Nanobody design against a TfoX/Sxy family protein

The target is a TfoX/Sxy family protein from Actinomycetes, possibly a single domain of it.

Target sequence: MAYDEDVADRIREALSGEVVREQRMFGGLSFMVHEKMVAALNGDRVLLRCAAERAEELIEDEGADPAMMRGKEMAKGWIEVDLSRFGSAEDTGFWITAALDHNRAVTGN

Starting nanobody, numbered sequentially along its chain: QVQLQESGGGLVQAGGSLRLSCAASGQTRNVATIGWFRQAPGKEREFVALINRFLDFTYYADSVQGRFTISRDNAETTVYLQMNSLKPEDTAVYYCAAVNNSTSTSPSAYAYWGQGTQVTVSS

A model of the two together, with the target as the first chain:
């Protein structure tokens, strides 16, 4: 099993107002809204796409890290968050809202 | 089933530029990564560059970093490789390849391959 099923269910619940496409990738599970990734669940980490300024706040104040791929920082706005931060619906909703705000802004929805 | 078709290869003098295109067709919705690979005669196919469209992530082989740029057209499923400051050692057949679930630099990770386009860089 390459991802935590309970966290996946909480992410699904947080995204229940959206039309979501799930795709296995990177050895885990990715969630697409309007064909752009909102979140990806892989091992002990959750990858999220946020607005660049919001991501900086989350890194500074909420314990997120800049996202890395192959030892390289991904584009601004990509963050990684420890899986333990997704232990409740409220905590999951906090993170997913940050990603959905960006998704709506860039897709015009 | 995904089909890939390269174009834009040719003969160019050292120091020149070329832009390669990779057009993807078929069931492309889940294609996450398009990669460029190259193969000189008698050598193994080697990684050049990749782009993951879901992550907007690009990655380059050390030998081309700073000279080559990979990009995509959001309106179409076409990926480009802009090759600047070309050297004779860049001479090779260039292939685009696609995979749904990886950002690997290994040719064995890629499920779909184009036919290749020849790039020849003369002194």
């Amino acid at each position: 099993m390459a991802y935590d099923e309970d966290v996946a269910d909480r992410i699904r619940e947080a995204l229940s107002g959206e039309v979501v496409r799930e795709q296995r990738m990177f050895g885990g599970l990715s969630f697409m809204v309007h064909e752009k990734m909102v979140a990806a669940l892989n091992g002990d980490r959750v990858l999220l796409r946020c607005a660049a300024e919001r991501a900086e706040e989350l890194i500074e104040d909420e314990g997120a890290d800049p996202a890395m791929m192959r030892g390289k920082e991904m584009a601004k706005g990509w963050i990684e968050v420890d899986l333990s931060r997704f232990g409740s619906a409220e905590d999951t909703g906090f993170w997913i809202t940050a990603a959905l705000d960006h998704n709506r802004a860039v897709t015009g929805n | 089933q995904v089909q890939l078709q390269e174009s834009g290869g040719g003969l160019v003098q050292a120091g020149g530029s070329l832009r390669l295109s990779c057009a993807a067709s078929g069931q492309t919705r889940n294609v996450a990564t398009i990669g460029w690979f190259r193969q000189a005669p008698g050598k193994e196919r080697e990684f050049v560059a990749l782009i993951n469209r879901f992550l907007d992530f690009t990655y380059y082989a050390d030998s081309v970093q700073g000279r080559f740029t990979i990009s995509r057209d959001n309106a179409e499923t076409t990926v480009y490789l802009q090759m600047n400051s070309l050297k004779p050692e860049d001479t090779a057949v260039y292939y685009c390849a696609a995979v749904n679930n990886s950002t690997s630099t290994s040719p064995s990770a890629y499920a779909y391959w184009g036919q290749g386009t020849q790039v020849t860089v003369s002194s």

All structures and effects here are computed rather than measured, and each outcome rests on a score for the predicted interface.

1. Problem: The starting nanobody is the first parent, meaning the best design so far. What does T105Y in its CDR3 do? Solution: The mutant is inferior by the score and is dropped. T105 only grazes target R70, and with tyrosine the binder cannot be placed reliably. The ring may be too bulky here, but there are no dependable contacts to confirm that.

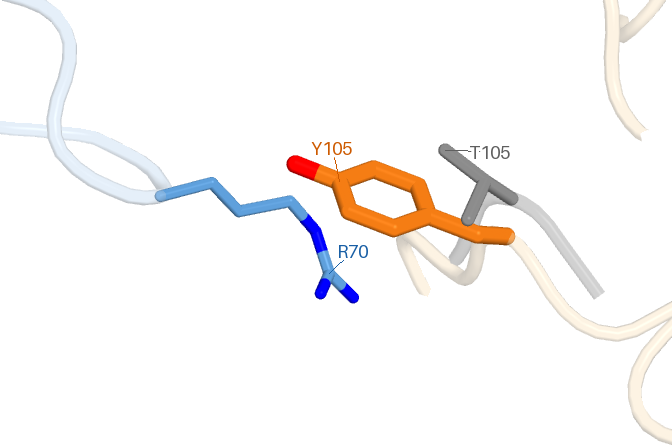
T105Y near target R70, with the old side chain gray, the new one orange and target residues blue. Only one of the repeated predictions is pictured each time, with dashes for its possible hydrogen bonds; the description keeps to bonds found in a majority of the models.

2. Problem: How does the CDR3 swap S104D fare? Solution: It is superior by the score and becomes the parent. Serine and aspartate both just brush target R70, so the contacts do not explain the gain. A negative charge near that arginine may help, although no salt bridge appears.

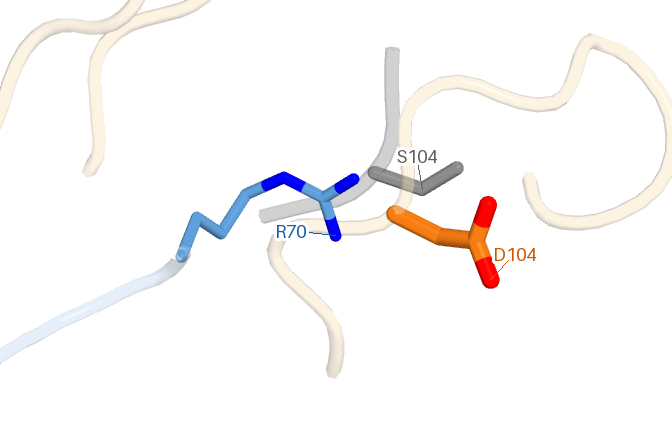
S104D beside target R70.

3. Problem: What follows from R29D/L55Y/T103Y, one swap in each CDR? Solution: The score rates this mutant far inferior, and the parent stays. In the parent, binder R29 forms a salt bridge with target E35, L55 nestles among target F26, M37, M74 and W78, and T103 meets target F26. The mutant has no trustworthy placement. Aspartate could repel E35, but the three swaps cannot be judged separately.

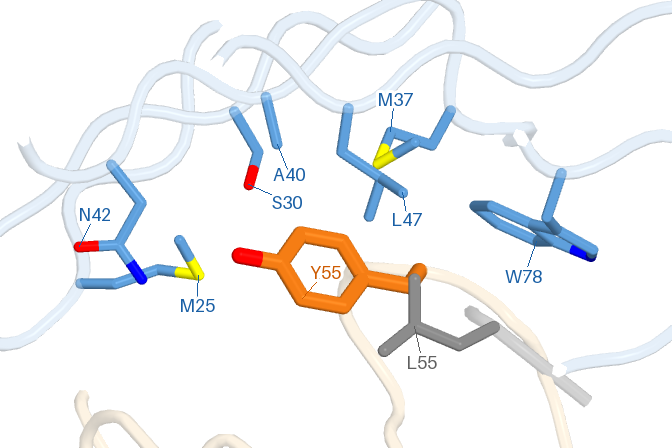
L55Y with target M25, M37, L47 and W78.

4. Problem: Does Y59F in CDR2 change anything? Solution: The mutant is level with the parent by the score and is not kept. Either ring lies against target R70, which binder T105 now also meets. The tyrosine hydroxyl seems dispensable.

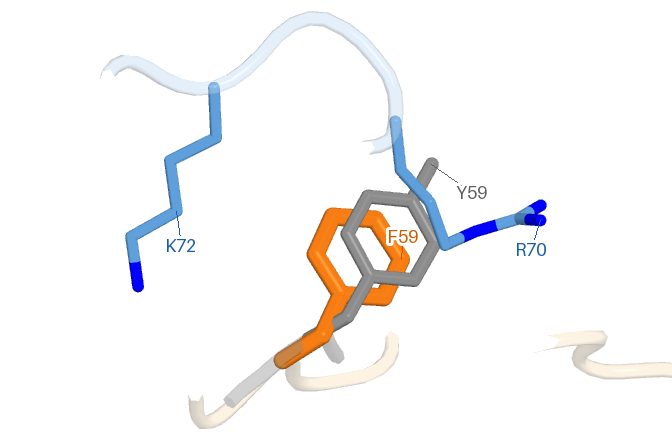
Y59F with target R70 and K72.

5. Problem: What is the effect of N52L in CDR2? Solution: By the score it is inferior, so it is set aside. Asparagine hardly reaches target F26, whereas leucine rests against target F26 and M69, and binder A32 gains contact with F26 too. However, binder N100 loses its backbone hydrogen bond to target Q23. That loss may outweigh the added nonpolar contact in this parent.

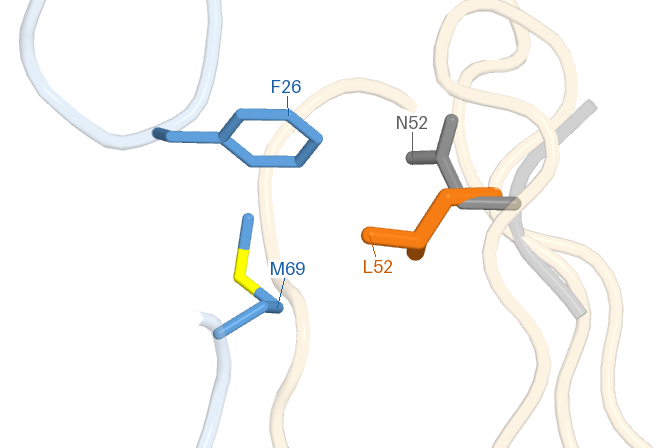
N52L with target F26 and M69.

6. Problem: How does L55P/F57Y/D104F compare with the parent? Solution: It is far inferior by the score and is discarded. The parent's L55 makes nonpolar contacts and a backbone hydrogen bond to target W78, its F57 leans on target M69 and K72, and its D104 skims target R70. No reliable complex emerges for the mutant. Proline lacks a backbone NH and could distort CDR2, though either other swap may contribute.

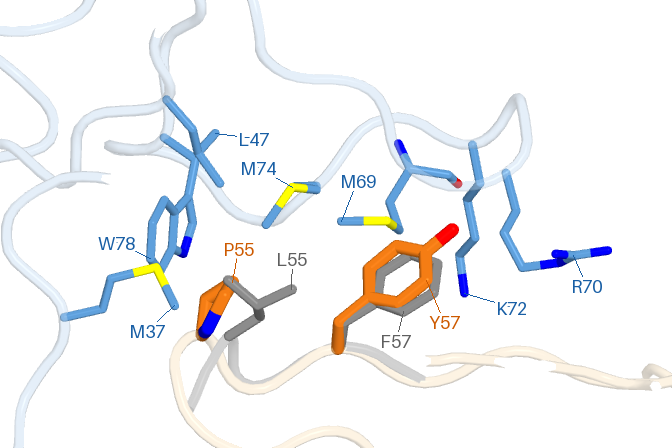
L55P and F57Y, overlaid on the parent's pose, with target M37, M69, K72, M74 and W78.

7. Problem: What happens with N52L/D56E/T103Y? Solution: This mutant is superior by the score, and all three swaps carry forward. Binder L52 again meets target F26 and M69. The longer E56 keeps the salt bridge to target R49 and adds a hydrogen bond to target W78. Y103 spreads across target F26, M69 and R70, where threonine reached only F26. Binder A32 also gains target M25 and F26, and L55 gains M69. Since N52L alone was inferior, the benefit presumably needs one or both partners, perhaps through a fuller nonpolar cluster around F26.

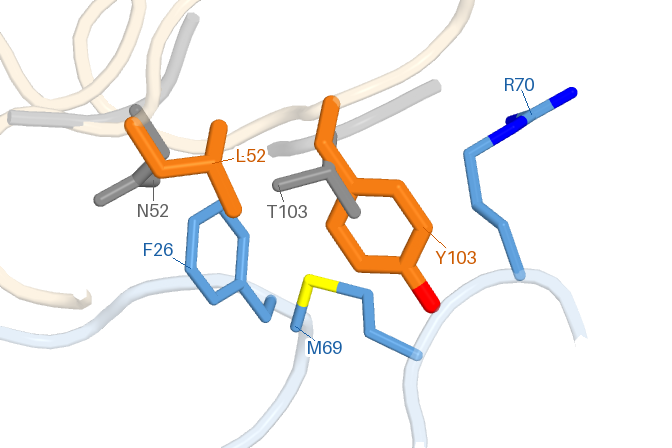
T103Y and N52L with target F26, M69 and R70.

8. Problem: Where does N101H in CDR3 leave the design? Solution: The score marks it inferior, and N101 stays. Histidine preserves both the contact with target M25 and the backbone-to-backbone hydrogen bond with target F26. The visible loss lies elsewhere, between binder F54 and target M32, suggesting that the larger side chain shifts the fit.

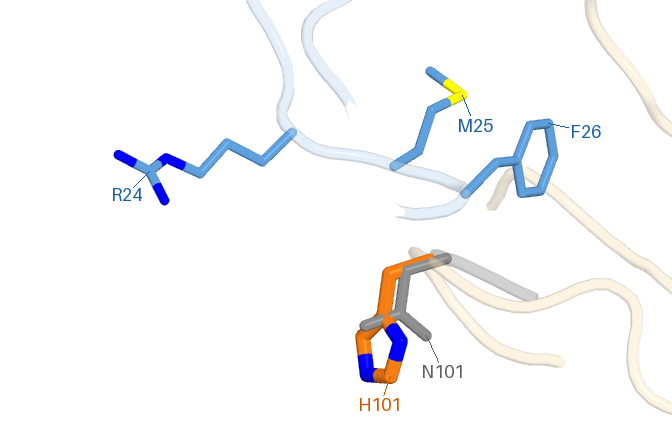
N101H with target R24, M25 and F26.

9. Problem: What comes of rewriting part of CDR3 with N100G/N101R/S102R? Solution: The result is far inferior by the score and is rejected. In the parent, N100 and N101 make backbone hydrogen bonds to target Q23 and F26, while S102 lightly touches F26. The mutant's position on the target is uncertain. Glycine may loosen the loop, and two arginines may suit this largely nonpolar patch poorly, but neither idea is isolated.

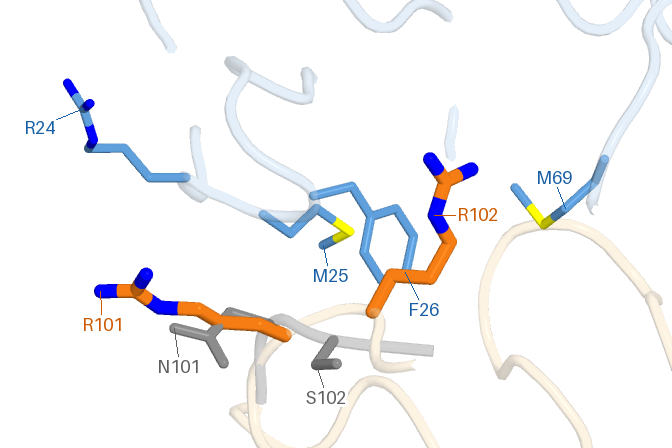
N101R and S102R, overlaid on the parent's pose, with target R24, M25, F26 and M69.

10. Problem: How does R29D/E56M/Y103W perform? Solution: By the score it is far inferior, leaving the parent in place. The swaps remove the charges that pair binder R29 with target E35 and binder E56 with target R49, and enlarge the ring facing target F26, M69 and R70. No dependable pose results. Both mutants containing R29D fare badly, which casts suspicion on it without proving it responsible.

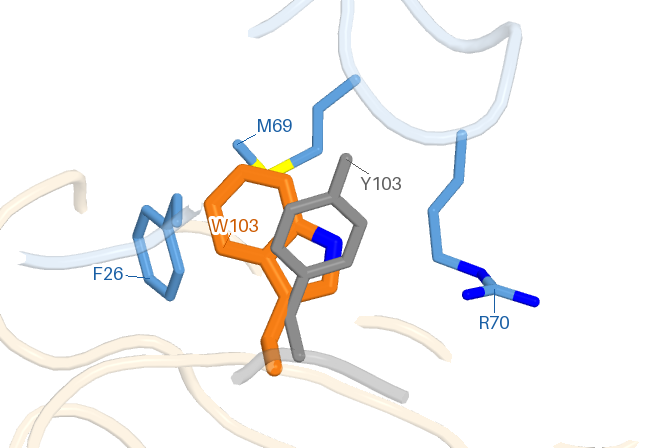
Y103W, overlaid on the parent's pose, with target F26, M69 and R70.

11. Problem: What does F54I/Y59L/S102N do? Solution: It too is far inferior by the score and is dropped. Local contacts survive: binder I54 keeps target M25 and M32 and adds M37, L59 still meets target R70, and N102 grazes target F26 as serine did. Yet binder A32 and N101 lose M25, and N100 loses its backbone hydrogen bond to target Q23. Together the swaps may unsettle the neighbouring loops.

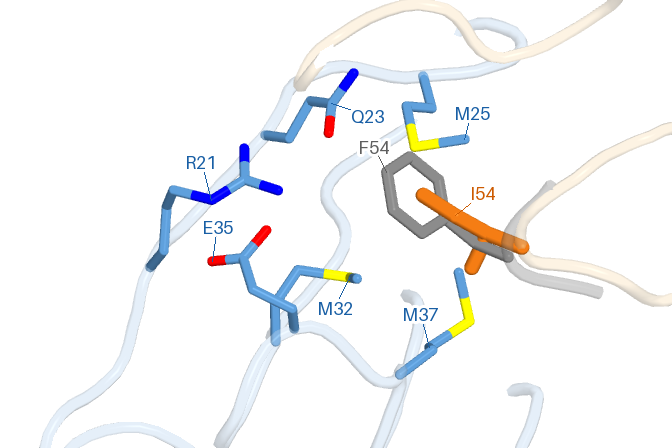
F54I with target Q23, M25, M32 and M37.

12. Problem: What is the outcome of F57I in CDR2? Solution: The score puts the mutant far inferior to the parent, so F57 remains. Its ring lies against target M69, K72 and M74, while the isoleucine mutant cannot be positioned with confidence. Being nonpolar is apparently not enough, as a short, branched side chain may fail to span this surface.

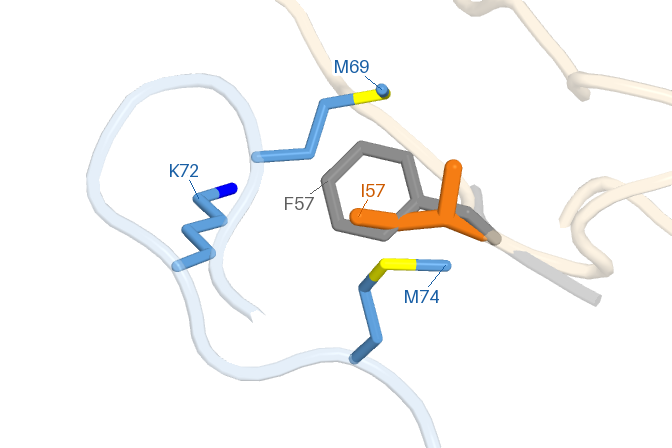
F57I with target M69, K72 and M74.

13. Problem: How does Y103V in CDR3 compare? Solution: Valine is far inferior by the score, and tyrosine stays. V103 still reaches target F26 and R70 but misses M69, which binder L55 also loses. The tyrosine ring probably supplies the reach that holds this methionine in the cluster.

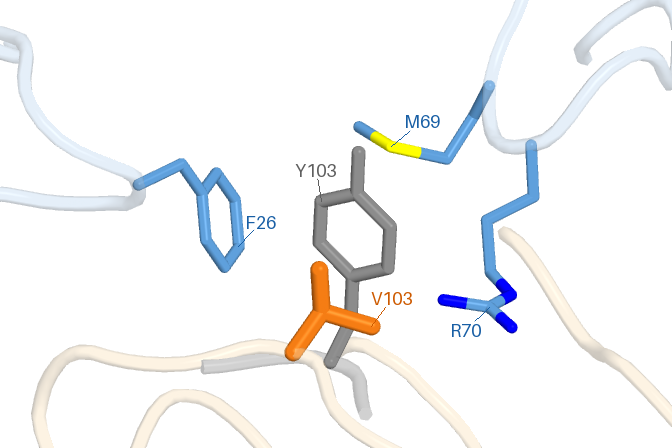
Y103V with target F26, M69 and R70.

14. Problem: What does F54I do by itself? Solution: It is inferior by the score and is not adopted. Isoleucine keeps target M32 but trades M25 for M37. Binder N30 also loses its hydrogen bonds to target R21 and Q23, along with its packing against Q23. The ring may therefore help seat CDR1. The drop is smaller than in mutant 11, implying that Y59L, S102N or both added harm there.

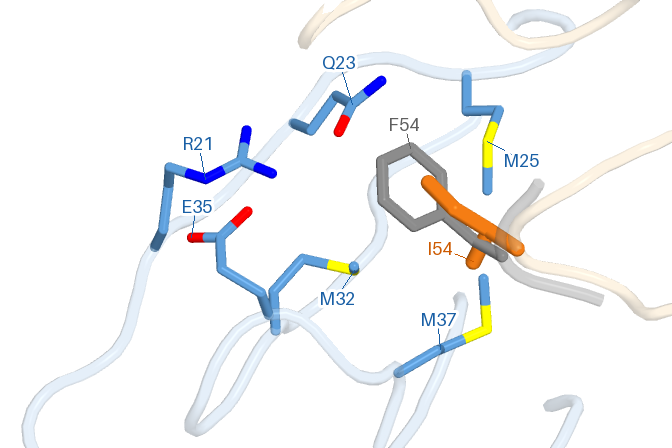
F54I with target R21, Q23, M25, M32 and M37.

15. Problem: Does N30V in CDR1 matter? Solution: By the score it is about even with the parent, which is retained. Valine gives up the hydrogen bond to target R21 but keeps both the backbone hydrogen bond and the packing with target Q23. The R21 bond thus appears to contribute little.

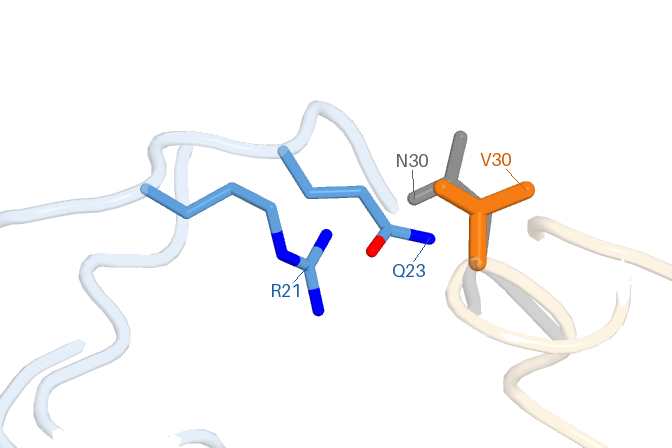
N30V with target R21 and Q23.

16. Problem: What results from L55Y alone in CDR2? Solution: The mutant is superior by the score and takes over as parent. Tyrosine keeps leucine's contacts with target F26, M37, M69 and M74 and adds M25 and L47. It gives up the packing and backbone hydrogen bond with target W78, against which binder E56 now rests instead of hydrogen bonding. Binder A32 and N101 lose target M25. Better filling of the nonpolar pocket seems to outweigh these losses. Both L55Y and T103Y now appear in a favored design, adding to the suspicion of R29D in mutant 3.

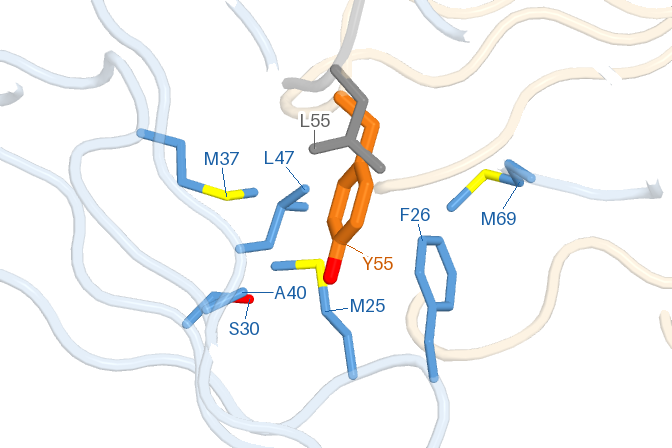
L55Y with target M25, F26, M37, L47 and M69.

17. Problem: How does CDR2 respond to R53K/F57M/Y59G? Solution: The score finds this mutant inferior, and it is left behind. Binder K53 lacks arginine's faint contact with target E35, M57 keeps target M69 and M74 but loses K72, and G59 has no side chain to meet target R70. Binder N101 regains target M25, but T58 loses its backbone hydrogen bond to K72. A looser hold on the target's R70 and K72 loop is a plausible cause, though no single swap can be blamed.

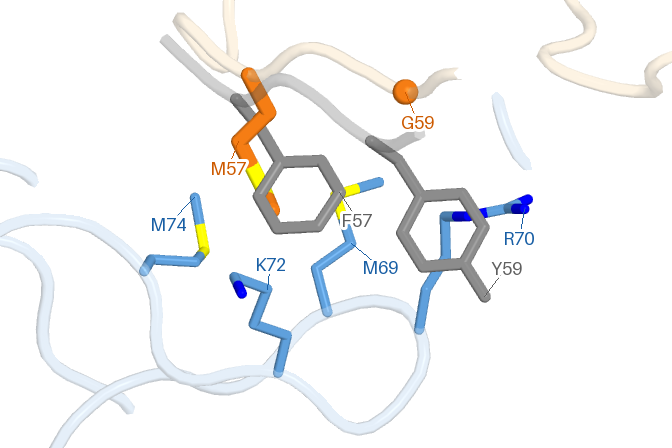
F57M and Y59G with target M69, R70, K72 and M74.

18. Problem: What is the effect of F54N in CDR2? Solution: It is far inferior by the score, so the parent stands. Phenylalanine sits against target M25 and M32, whereas asparagine makes only glancing contacts. As with F54I, binder N30 loses its hold on target R21 and Q23. New hydrogen bonds from binder E56 to target W78 and from binder N101 to the target F26 backbone do not compensate. Both replacements suggest that this methionine surface prefers a broad nonpolar ring.

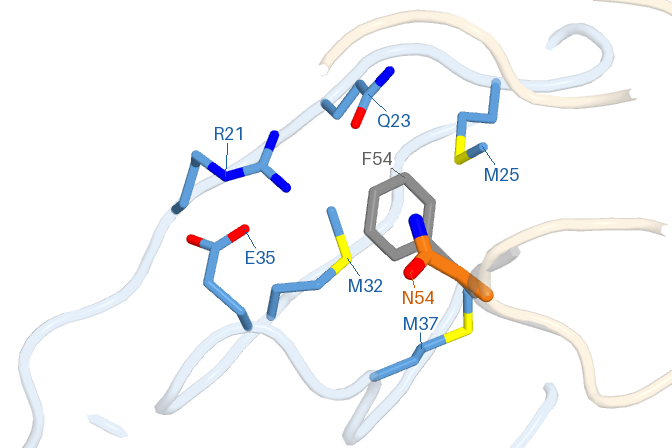
F54N with target R21, Q23, M25, M32 and M37.

The best design is mutant 16, which carries N52L/L55Y/D56E/T103Y/S104D. It is far superior to the start by the score, and its interface is predicted with confidence.

Final sequence: QVQLQESGGGLVQAGGSLRLSCAASGQTRNVATIGWFRQAPGKEREFVALILRFYEFTYYADSVQGRFTISRDNAETTVYLQMNSLKPEDTAVYYCAAVNNSYDTSPSAYAYWGQGTQVTVSS

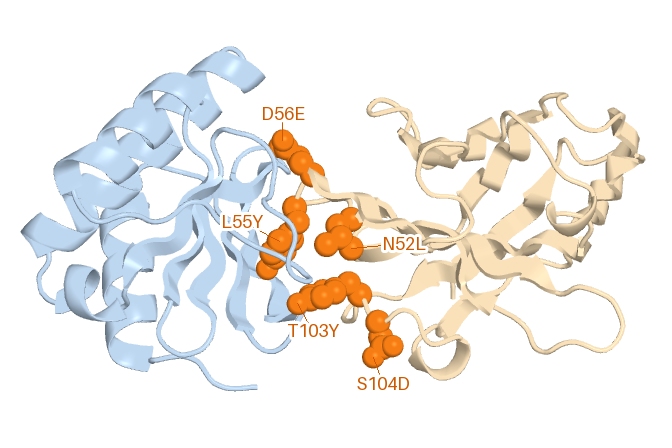
The final complex, with the target pale blue, the binder pale orange and side chains that differ from the start as orange spheres.

The predictions favor aromatic side chains covering the target's methionine-rich surface around F26. Binder F54 covers target M25 and M32, Y55 fills the pocket lined by F26, M37 and L47, F57 spans M69, K72 and M74, and Y103 links F26, M69 and R70. Leucine at binder position 52 joins this cluster, but is favored only together with D56E/T103Y.

Around that core, the favored design pairs binder R29 with target E35 and binder E56 with target R49, and has aspartate at 104 near target R70. Binder residues 30, 58 and 101 make backbone hydrogen bonds to target Q23, K72 and F26. Position 30 tolerates valine, and 59 accepts tyrosine or phenylalanine.

The predictions disfavor smaller side chains at binder positions 54, 57 and 103, histidine at 101 and tyrosine at 105. Aspartate at 29, proline at 55 and arginines at 101 and 102 also warrant caution, although they appear only alongside other swaps.